# Fitting an antibody to an HxlR-type helix-turn-helix protein

The site on this HTH hxlR-type domain-containing protein poses a mixed chemical problem. Its helices expose greasy side chains beside charged ones, and polar loops and strands lie close by. A binder must bury the hydrocarbon without stranding polar groups away from water.

Target: MNQSDICPRFEKAVELLSKRWVALIVFQLLSSPQRFSEIEAALTNLSGRVLSERLKELEAAGIVKREVFAETPVRIEYSLTDMGRSLAPVFEEISKWSTEWITLES

Starting antibody Fv: VH: EVQLQQSGPELVKPGASVKISCKASGYSFTLSNMNWVKQSHGKNLEWIGLIYPITDYTRYNQKFKGKATLTVDKSSRTAYMELLSLTSEDSAVYYCARFDILSGGLAVWGAGTTVTVSS VL: DIQMTQTTSSLSASLGDRVTISCRASQDIRNYLHWYQQKPDGTVNLLIFYASRLHSGVPSRFSGSGSGTDYSLTISNLEQEDIATYFCQQTYSSSATFGGGTKLEIK

Predicted structure:
């Protein structure tokens, strides 16, 4: 193996976490389970189509869980799995690093 | 090392409004939501609501809709809560508390602001 | 709203004791349950989050357990500094709620 090879697991993680809105969706769900409309309202510049696409990707990755509760009316909730909650320290370190080093020119 | 500094005690008349502040230091203000909690008679804690500074999104306990208004000033790293149409029922200690993404709970609390509504 | 009940409002114990404080939710809260300590001077500290996880810097004599609707905070080897009121909080629903609190006193 040469030094330029990136571990497939690390490469897959970076690809997923770098997608637009992923970090903010995870941040919303760290506080509580939420319905689609609650996540959408909290992330005002995120379209419902993009939110739906991101939630499906996060569910497929095992980060988000979608649950259907047999109530009247039916309740659908999104929440973090244990895998998803374990991203909290990862995003905290990214936040700390970016606060120190990233400059915004506007 | 994160601290929340709340404004001082308020003595107000029934029917008036009051705006109390909560200034954050040490940690990024915009990455975490700020919560407000009412404590009546030194015992009962009631969650009032939260504000997410990055989007100005607010969420309220239904009981406090129309009573409390949450705002932020990002430049001064200060959260505000305004209480409207005050009555004796609003006399309490009001805390700001910061959501902690590592724990999922309220890890940092202000010292509280006593509001006394005299009638 | 999800109601949180701490049936014991006041508890007396001796130094070195093990005490358990109970908290019940009106419905399943999926371990979205946190424990707070309010000291007599009003200072509030997070102790336990997500039902059983110890917050950073909290002494290991504090522990949390439970699931579903029934949760407990246990303080082993009670110390003078543990005199406080203890609150549970659920964050499962969009409108968080606190229990009524349990005041711990030393005999």
């Amino acid at each position: 193996m040469n030094q330029s090879d990136i571990c497939p697991r690390f490469e897959k993680a970076v690809e997923l976490l770098s997608k637009r809105w992923v970090a903010l969706i995870v941040f919303q769900l760290l506080s509580s389970p939420q319905r689609f409309s609650e996540i959408e309202a909290a992330l005002t510049n995120l379209s419902g189509r993009v939110l739906s696409e991101r939630l499906k990707e996060l569910e497929a990755a095992g980060i988000v869980k979608r649950e259907v509760f047999a109530e009247t009316p039916v309740r659908i909730e999104y929440s973090l799995t244990d895998m998803g909650r374990s991203l909290a320290p990862v995003f905290e370190e990214i936040s700390k690093w970016s606060t120190e080093w990233i400059t915004l020119e506007s | 090392e994160v601290q929340l500094q709340q404004s001082g005690p308020e003595l107000v008349k029934p029917g008036a409004s009051v705006k109390i502040s909560c200034k954050a230091s040490g940690y990024s203000f915009t990455l975490s939501n700020m919560n407000w909690v009412k404590q009546s008679h030194g015992k009962n804690l009631e969650w009032i609501g939260l504000i997410y500074p990055i989007t100005d999104y607010t969420r309220y306990n239904q009981k406090f809709k129309g009573k409390a208004t949450l705002t932020v000033d990002k430049s001064s790293r200060t959260a505000y809560m305004e209480l409207l149409s005050l009555t004796s029922e609003d006399s309490a200690v009001y805390y700001c508390a910061r959501f902690d993404i590592l724990s999922g709970g309220l890890a940092v609390w202000g010292a509280g602001t006593t509001v006394t509504v005299s009638s | 709203d999800i109601q949180m009940t701490q049936t014991t409002s006041s508890l007396s114990a001796s130094l070195g004791d093990r005490v358990t404080i109970s908290c019940r939710a009106s419905q399943d809260i999926r371990n979205y349950l946190h424990w707070y300590q309010q000291k007599p001077d009003g200072t509030v500290n997070l102790l336990i989050f997500y039902a059983s996880r110890l917050h950073s810097g909290v002494p290991s004599r504090f522990s949390g357990s439970g699931s579903g609707t029934d949760y407990s905070l246990t303080i082993s080897n009670l110390e003078q500094e543990d005199i406080a009121t203890y609150f549970c909080q659920q964050t499962y629903s969009s409108s968080a709620t606190f229990g009524g609190g349990t005041k711990l006193e030393i005999k």

Numbering is sequential along each chain. Antibody residues are labelled VH or VL, and unlabelled residues belong to the target. All structures and binding effects are computed, not measured. Each variant is built on the incumbent, the best design so far, and compared with it.

## 1. VH Tyr57 to Leu and VH Arg59 to Gly

In CDR-H2, VH Tyr57 packs against Ala41 and Ala42, while VH Arg59 grazes Ser32 and Gln34. Predicted binding with these replacements worsens sharply. No reliable pose emerges. Leucine may cover the alanines less well than a flat ring, though glycine could also loosen the antibody's backbone.

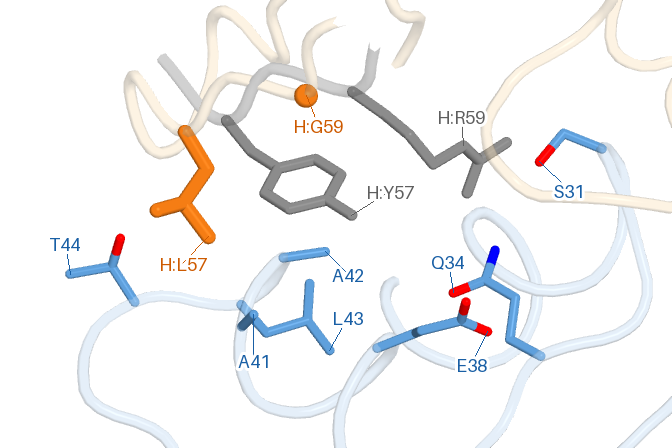
VH Tyr57 to Leu and VH Arg59 to Gly near Gln34, Ala41 and Ala42, with old side chains gray, new ones orange and target residues blue. Here and below, any dashes link polar atoms that lie close in one sampled model; the text follows the consensus of the predictions, so the two can differ.

## 2. VH Leu31 to Val and VH Tyr52 to Asp

VH Leu31, in CDR-H1, rests on Ser95, and VH Tyr52 brushes Leu24, Phe27 and Gln28. Against the target, this variant is predicted to perform far worse than the incumbent. Its placement is uncertain. Shortening the leucine and putting a charge beside greasy residues are both plausible causes.

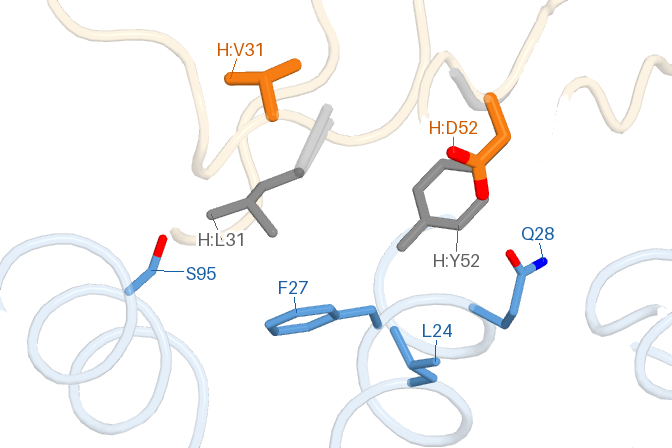
VH Leu31 to Val and VH Tyr52 to Asp, overlaid on the earlier pose near Leu24, Phe27, Gln28 and Ser95.

## 3. VH Asn33 to Ile and VH Leu102 to Thr

VH Asn33 barely reaches Ser31, while VH Leu102, in CDR-H3, packs on Ala88, Pro89 and Glu92. As a result of these replacements, predicted affinity increases, and both are carried forward. VH Ile33 packs on Leu30, and VH Thr102 only skims Pro89. Nearby, VH Ser28 and VH Tyr52 gain hydrogen bonds to Glu92 and the Gln28 backbone, while VH Thr55 loses one to Ala42. Burying Leu30 may help, but neither replacement is tested alone.

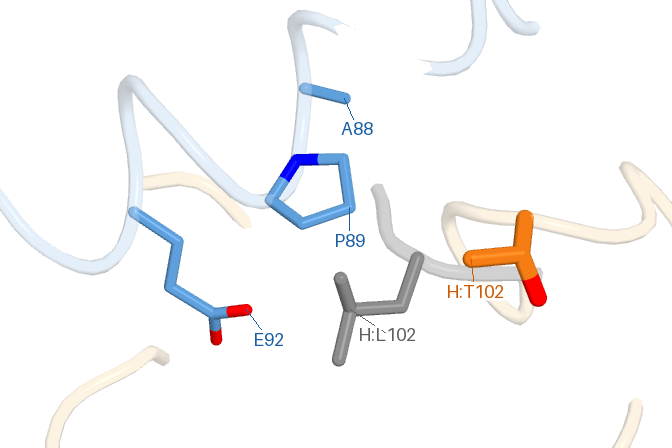
VH Leu102 to Thr beside Ala88, Pro89 and Glu92.

## 4. VH Ile33 to Lys and VL Tyr32 to His

VH Ile33 covers Leu30, and VL Tyr32, in CDR-L1, lies against Pro33. Modelled binding with this pair worsens greatly. The model finds no dependable pose. Burying lysine's charge would probably be costly, and histidine offers the proline a smaller, more polar ring.

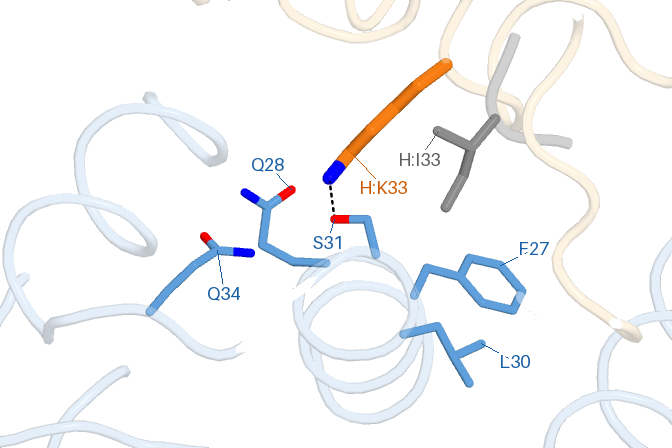
VH Ile33 to Lys near Phe27, Gln28, Leu30 and Ser31.

## 5. VL Tyr32 to Ser and VL Tyr50 to Asn

These tyrosines pack on Pro33 and Arg85, respectively. The variant is predicted to perform worse than the incumbent. Neither new residue keeps a steady contact, and VL Tyr92 loses its hydrogen bond to Arg75. Small polar groups probably cannot supply the broad faces that suit proline and arginine.

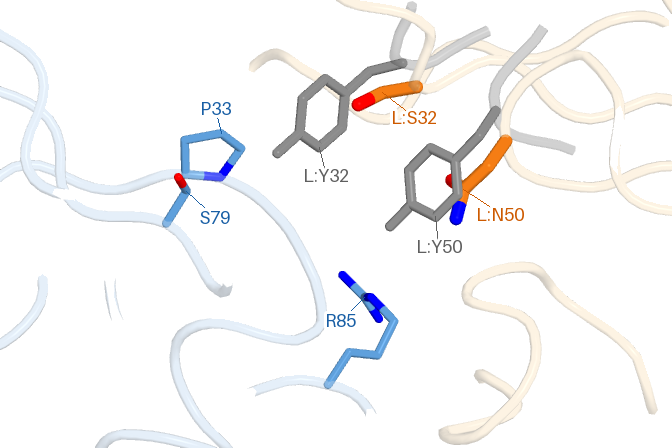
VL Tyr32 to Ser and VL Tyr50 to Asn near Pro33 and Arg85.

## 6. VH Thr55 to Phe and VH Arg59 to Lys

In the incumbent, VH Thr55 packs on Leu24, and VH Arg59 hydrogen-bonds to Ser31 and Ser32. With these replacements, computed affinity decreases. Phenylalanine reaches Leu24, Phe27 and Leu43, while lysine makes only glancing contact. VH Tyr57 leaves Gln28, and the salt bridge from VH Arg98 to Glu92 disappears, suggesting that the added bulk disturbs neighbouring contacts.

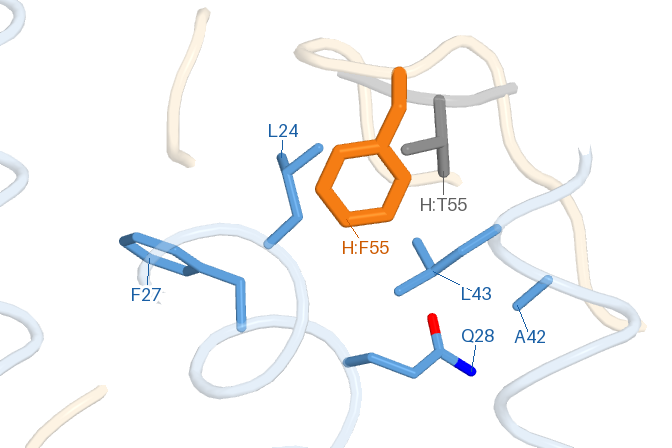
VH Thr55 to Phe near Leu24, Phe27 and Leu43.

## 7. VH Leu31 to Arg

VH Leu31 now nestles against Phe27, Glu92 and Ser95. Predicted binding with arginine worsens drastically. No convincing pose remains. Despite the nearby glutamate, this spot appears to need a fitted hydrocarbon more than a complementary charge.

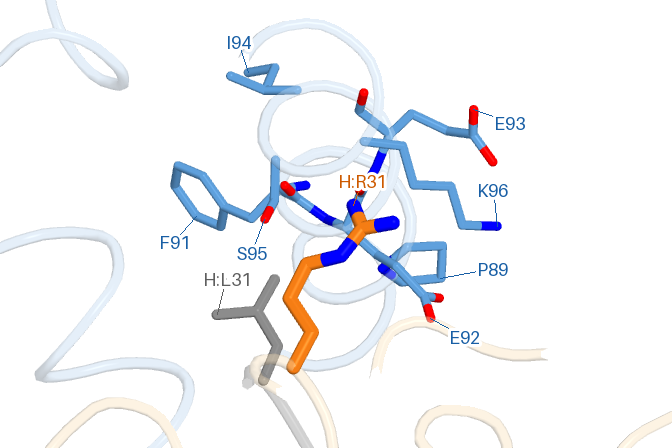
VH Leu31 to Arg, overlaid on the earlier pose near Glu92, Ser95 and Lys96.

## 8. VH Tyr57 to Trp and VL Tyr50 to Phe

VH Tyr57 packs on Gln28 and Ala42, and VL Tyr50 on Arg85. In the model, this variant performs far worse than the incumbent. The pose shifts: tryptophan sits on Ala41, phenylalanine meets Leu30 and Arg85, and VH Ser28 loses Glu92. The larger ring may force the move, although the missing VL hydroxyl could also matter.

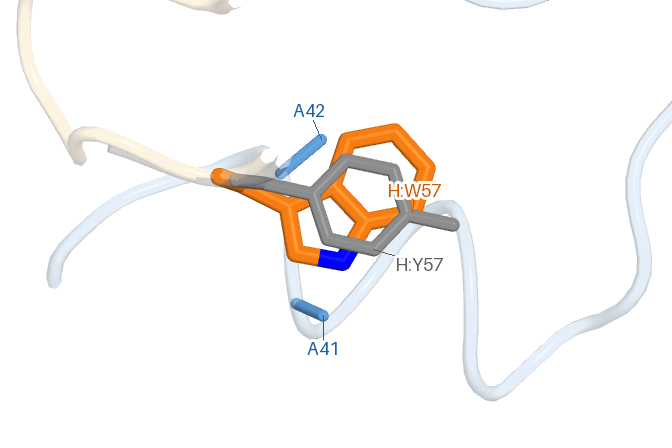
VH Tyr57 to Trp near Ala41 and Ala42, with the earlier binder overlaid on the variant's pose.

## 9. VH Tyr52 to Gln and VH Arg59 to Gln

VH Tyr52 packs on Gln28 and hydrogen-bonds to its backbone and to Ser31. VH Arg59 bonds to Ser31 and Ser32. As a result of the two replacements, expected affinity falls steeply. VH Gln52 only brushes Leu24, Phe27 and Gln28, and VH Gln59 has no lasting contact. A flexible amide probably cannot reproduce tyrosine's combined packing and bonding.

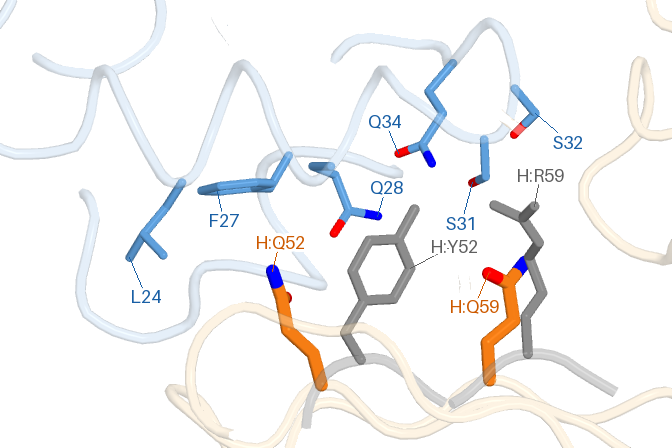
VH Tyr52 to Gln and VH Arg59 to Gln near Gln28, Ser31 and Ser32.

## 10. VH Thr55 to Leu

VH Thr55 sits against Leu24. Predicted binding with leucine worsens. It touches Leu24, Gln28 and Leu43, but VH Tyr57 loses Gln28, and VH Ser28 stops packing on Glu92. As with phenylalanine, extra local packing seems to come at the expense of the wider fit.

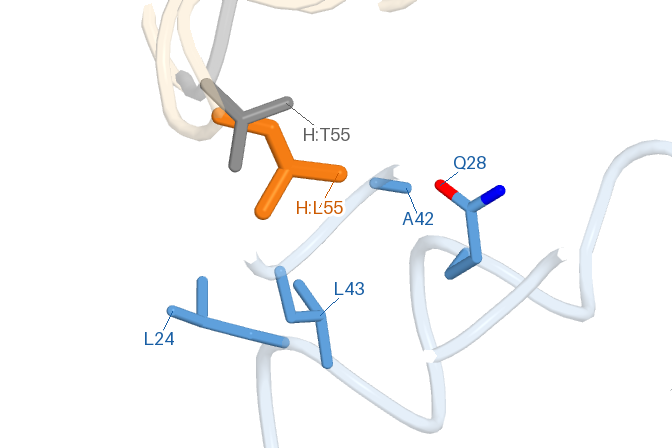
VH Thr55 to Leu near Leu24, Gln28 and Leu43.

## 11. VH Phe99 to Leu

VH Phe99, in CDR-H3, packs on Ser31. The leucine variant is predicted to perform better than the incumbent and takes its place. Leucine keeps the Ser31 contact, while VH Ser28 loses its hydrogen bond to Glu92 and VL Tyr50 leaves Arg85. These contacts do not explain the gain, though a smaller side chain may settle more easily.

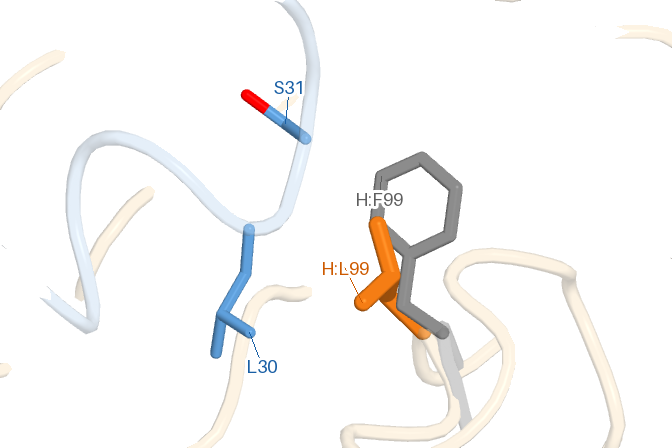
VH Phe99 to Leu beside Leu30 and Ser31.

## 12. VH Pro53 to Thr and VH Asp100 to Ser

Neither original residue touches the target consistently. With these replacements, computed affinity increases, and both are kept. VH Thr53 still has no steady contact, VH Ser100 grazes Arg85, and VH Leu99 gains packing on Leu30. The benefit may be indirect, through a change in the shape of either loop.

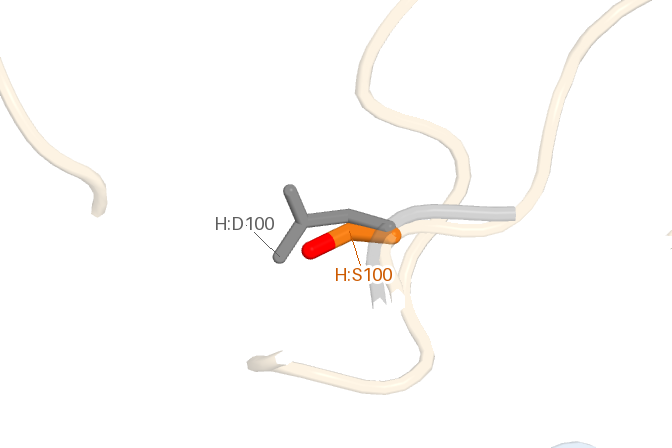
VH Asp100 to Ser, with no target residue close enough to be drawn.

## 13. VH Ile33 to Asn and VH Gly104 to Met

VH Ile33 packs on Leu30, while VH Gly104 lightly touches Leu30 and Arg85. Modelled binding with this pair worsens severely. Methionine packs on Arg85, but asparagine merely grazes Ser31. VH Ile101 also loses Leu30, and VH Arg98 loses its salt bridge. Uncovering Leu30 and crowding CDR-H3 could both contribute.

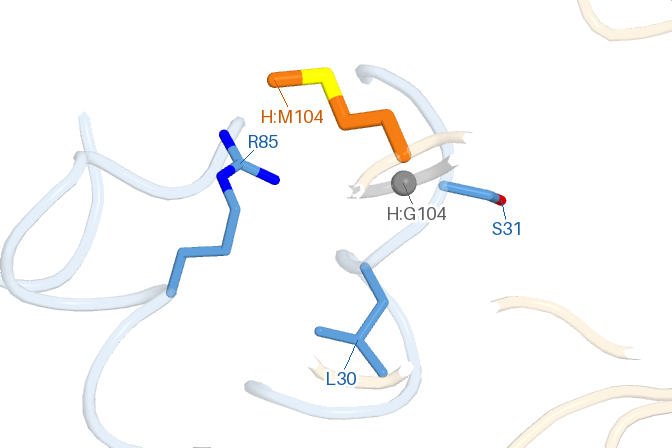
VH Gly104 to Met near Leu30, Ser31 and Arg85.

## 14. VH Ile33 to Met and VH Tyr52 to Asn

VH Ile33 covers Leu30, and VH Tyr52 engages Gln28 and Ser31. This variant is expected to perform far worse than the incumbent. Methionine packs on Gln28 instead, asparagine makes a hydrogen bond to Gln28, and VH Ile101 slips off Leu30. New hydrogen bonds elsewhere apparently cannot offset the lost packing.

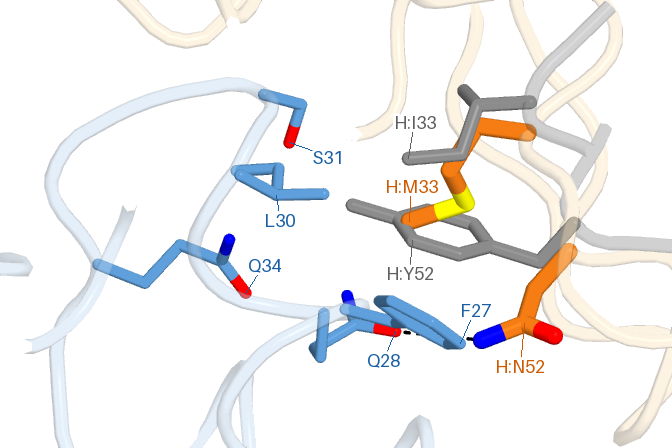
VH Ile33 to Met and VH Tyr52 to Asn near Gln28, Leu30 and Ser31.

## 15. VL Thr91 to Ser

VL Thr91, in CDR-L3, skims Ser31, Ser32 and Pro33. After this replacement, predicted affinity holds, and the incumbent stays. Serine makes the same light contacts, so threonine's methyl group probably contributes little.

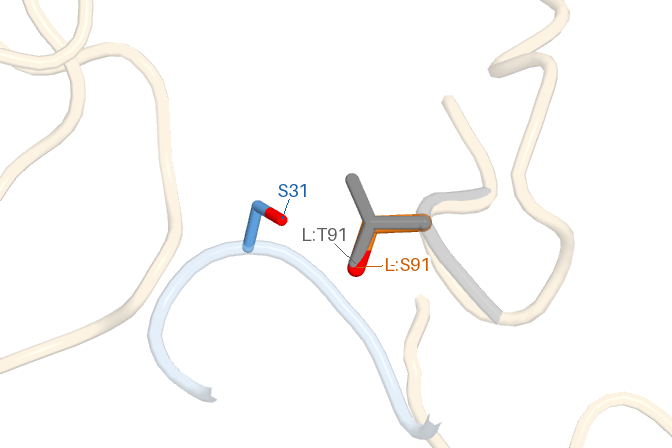
VL Thr91 to Ser beside Ser31.

## 16. VH Thr30 to Gln and VH Arg59 to Thr

VH Thr30 barely meets Ser95, and VH Arg59 hydrogen-bonds to Ser31 and Ser32. Predicted binding with these replacements holds, so the incumbent remains. Glutamine grazes Ser95 and Thr99, while threonine makes no steady contact. The arginine's bonds look dispensable, which points suspicion at the accompanying replacements in variants 1, 6 and 9.

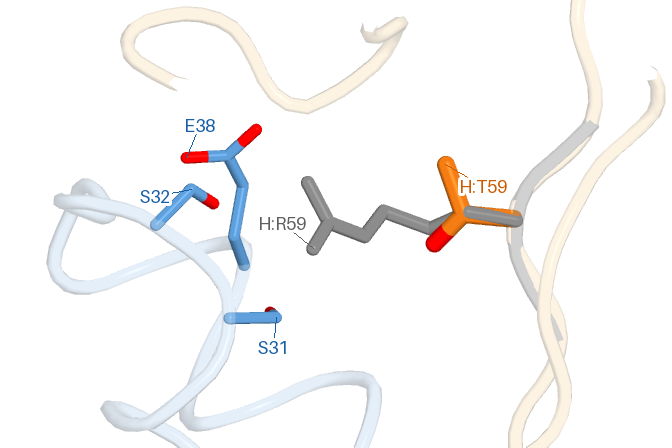
VH Arg59 to Thr near Ser31, Ser32 and Glu38.

## What this target wants from a binder

The best design is variant 12, which has a confidently modelled interface and is predicted to bind far better than the start. It carries VH Asn33 to Ile, Pro53 to Thr, Phe99 to Leu, Asp100 to Ser and Leu102 to Thr.

Final design: VH: EVQLQQSGPELVKPGASVKISCKASGYSFTLSIMNWVKQSHGKNLEWIGLIYTITDYTRYNQKFKGKATLTVDKSSRTAYMELLSLTSEDSAVYYCARLSITSGGLAVWGAGTTVTVSS VL: DIQMTQTTSSLSASLGDRVTISCRASQDIRNYLHWYQQKPDGTVNLLIFYASRLHSGVPSRFSGSGSGTDYSLTISNLEQEDIATYFCQQTYSSSATFGGGTKLEIK

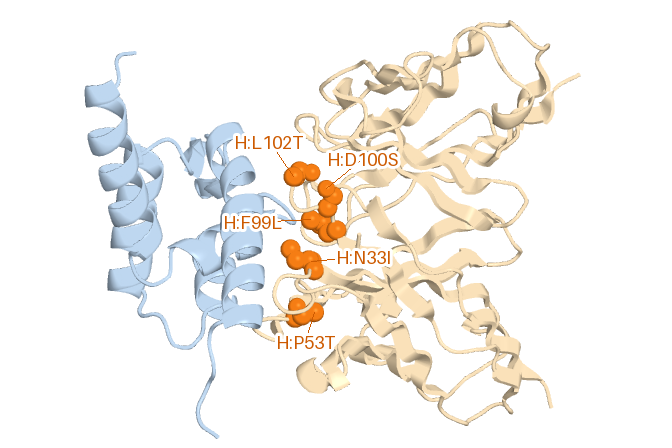
The final complex, with the target pale blue, the binder pale orange and side chains that differ from the start as orange spheres.

The predictions favor branched hydrocarbon around Leu30, supplied by VH Ile33, Leu99 and Ile101, and leucine at VH 31 against Phe27, Glu92 and Ser95. They favor tyrosines at VH 52 for Gln28 and Ser31, VH 57 for Ala42, and VL 32 for Pro33, although that evidence comes from paired replacements.

Polar partners complete the modelled interface, though none of these is itself varied. VH Ser28 and VH Arg98 meet Glu92, VL Arg30 pairs with Glu67, VL Arg53 pairs with Asp82, and VL Tyr92 bonds to Arg75 and Glu77. VH 30, VH 59 and VL 91 appear more forgiving.

The predictions argue against positive charge at VH 31 or 33, smaller polar residues in place of the contacting tyrosines, and bulky hydrophobes at VH 55, where added contacts accompany a poorer overall fit.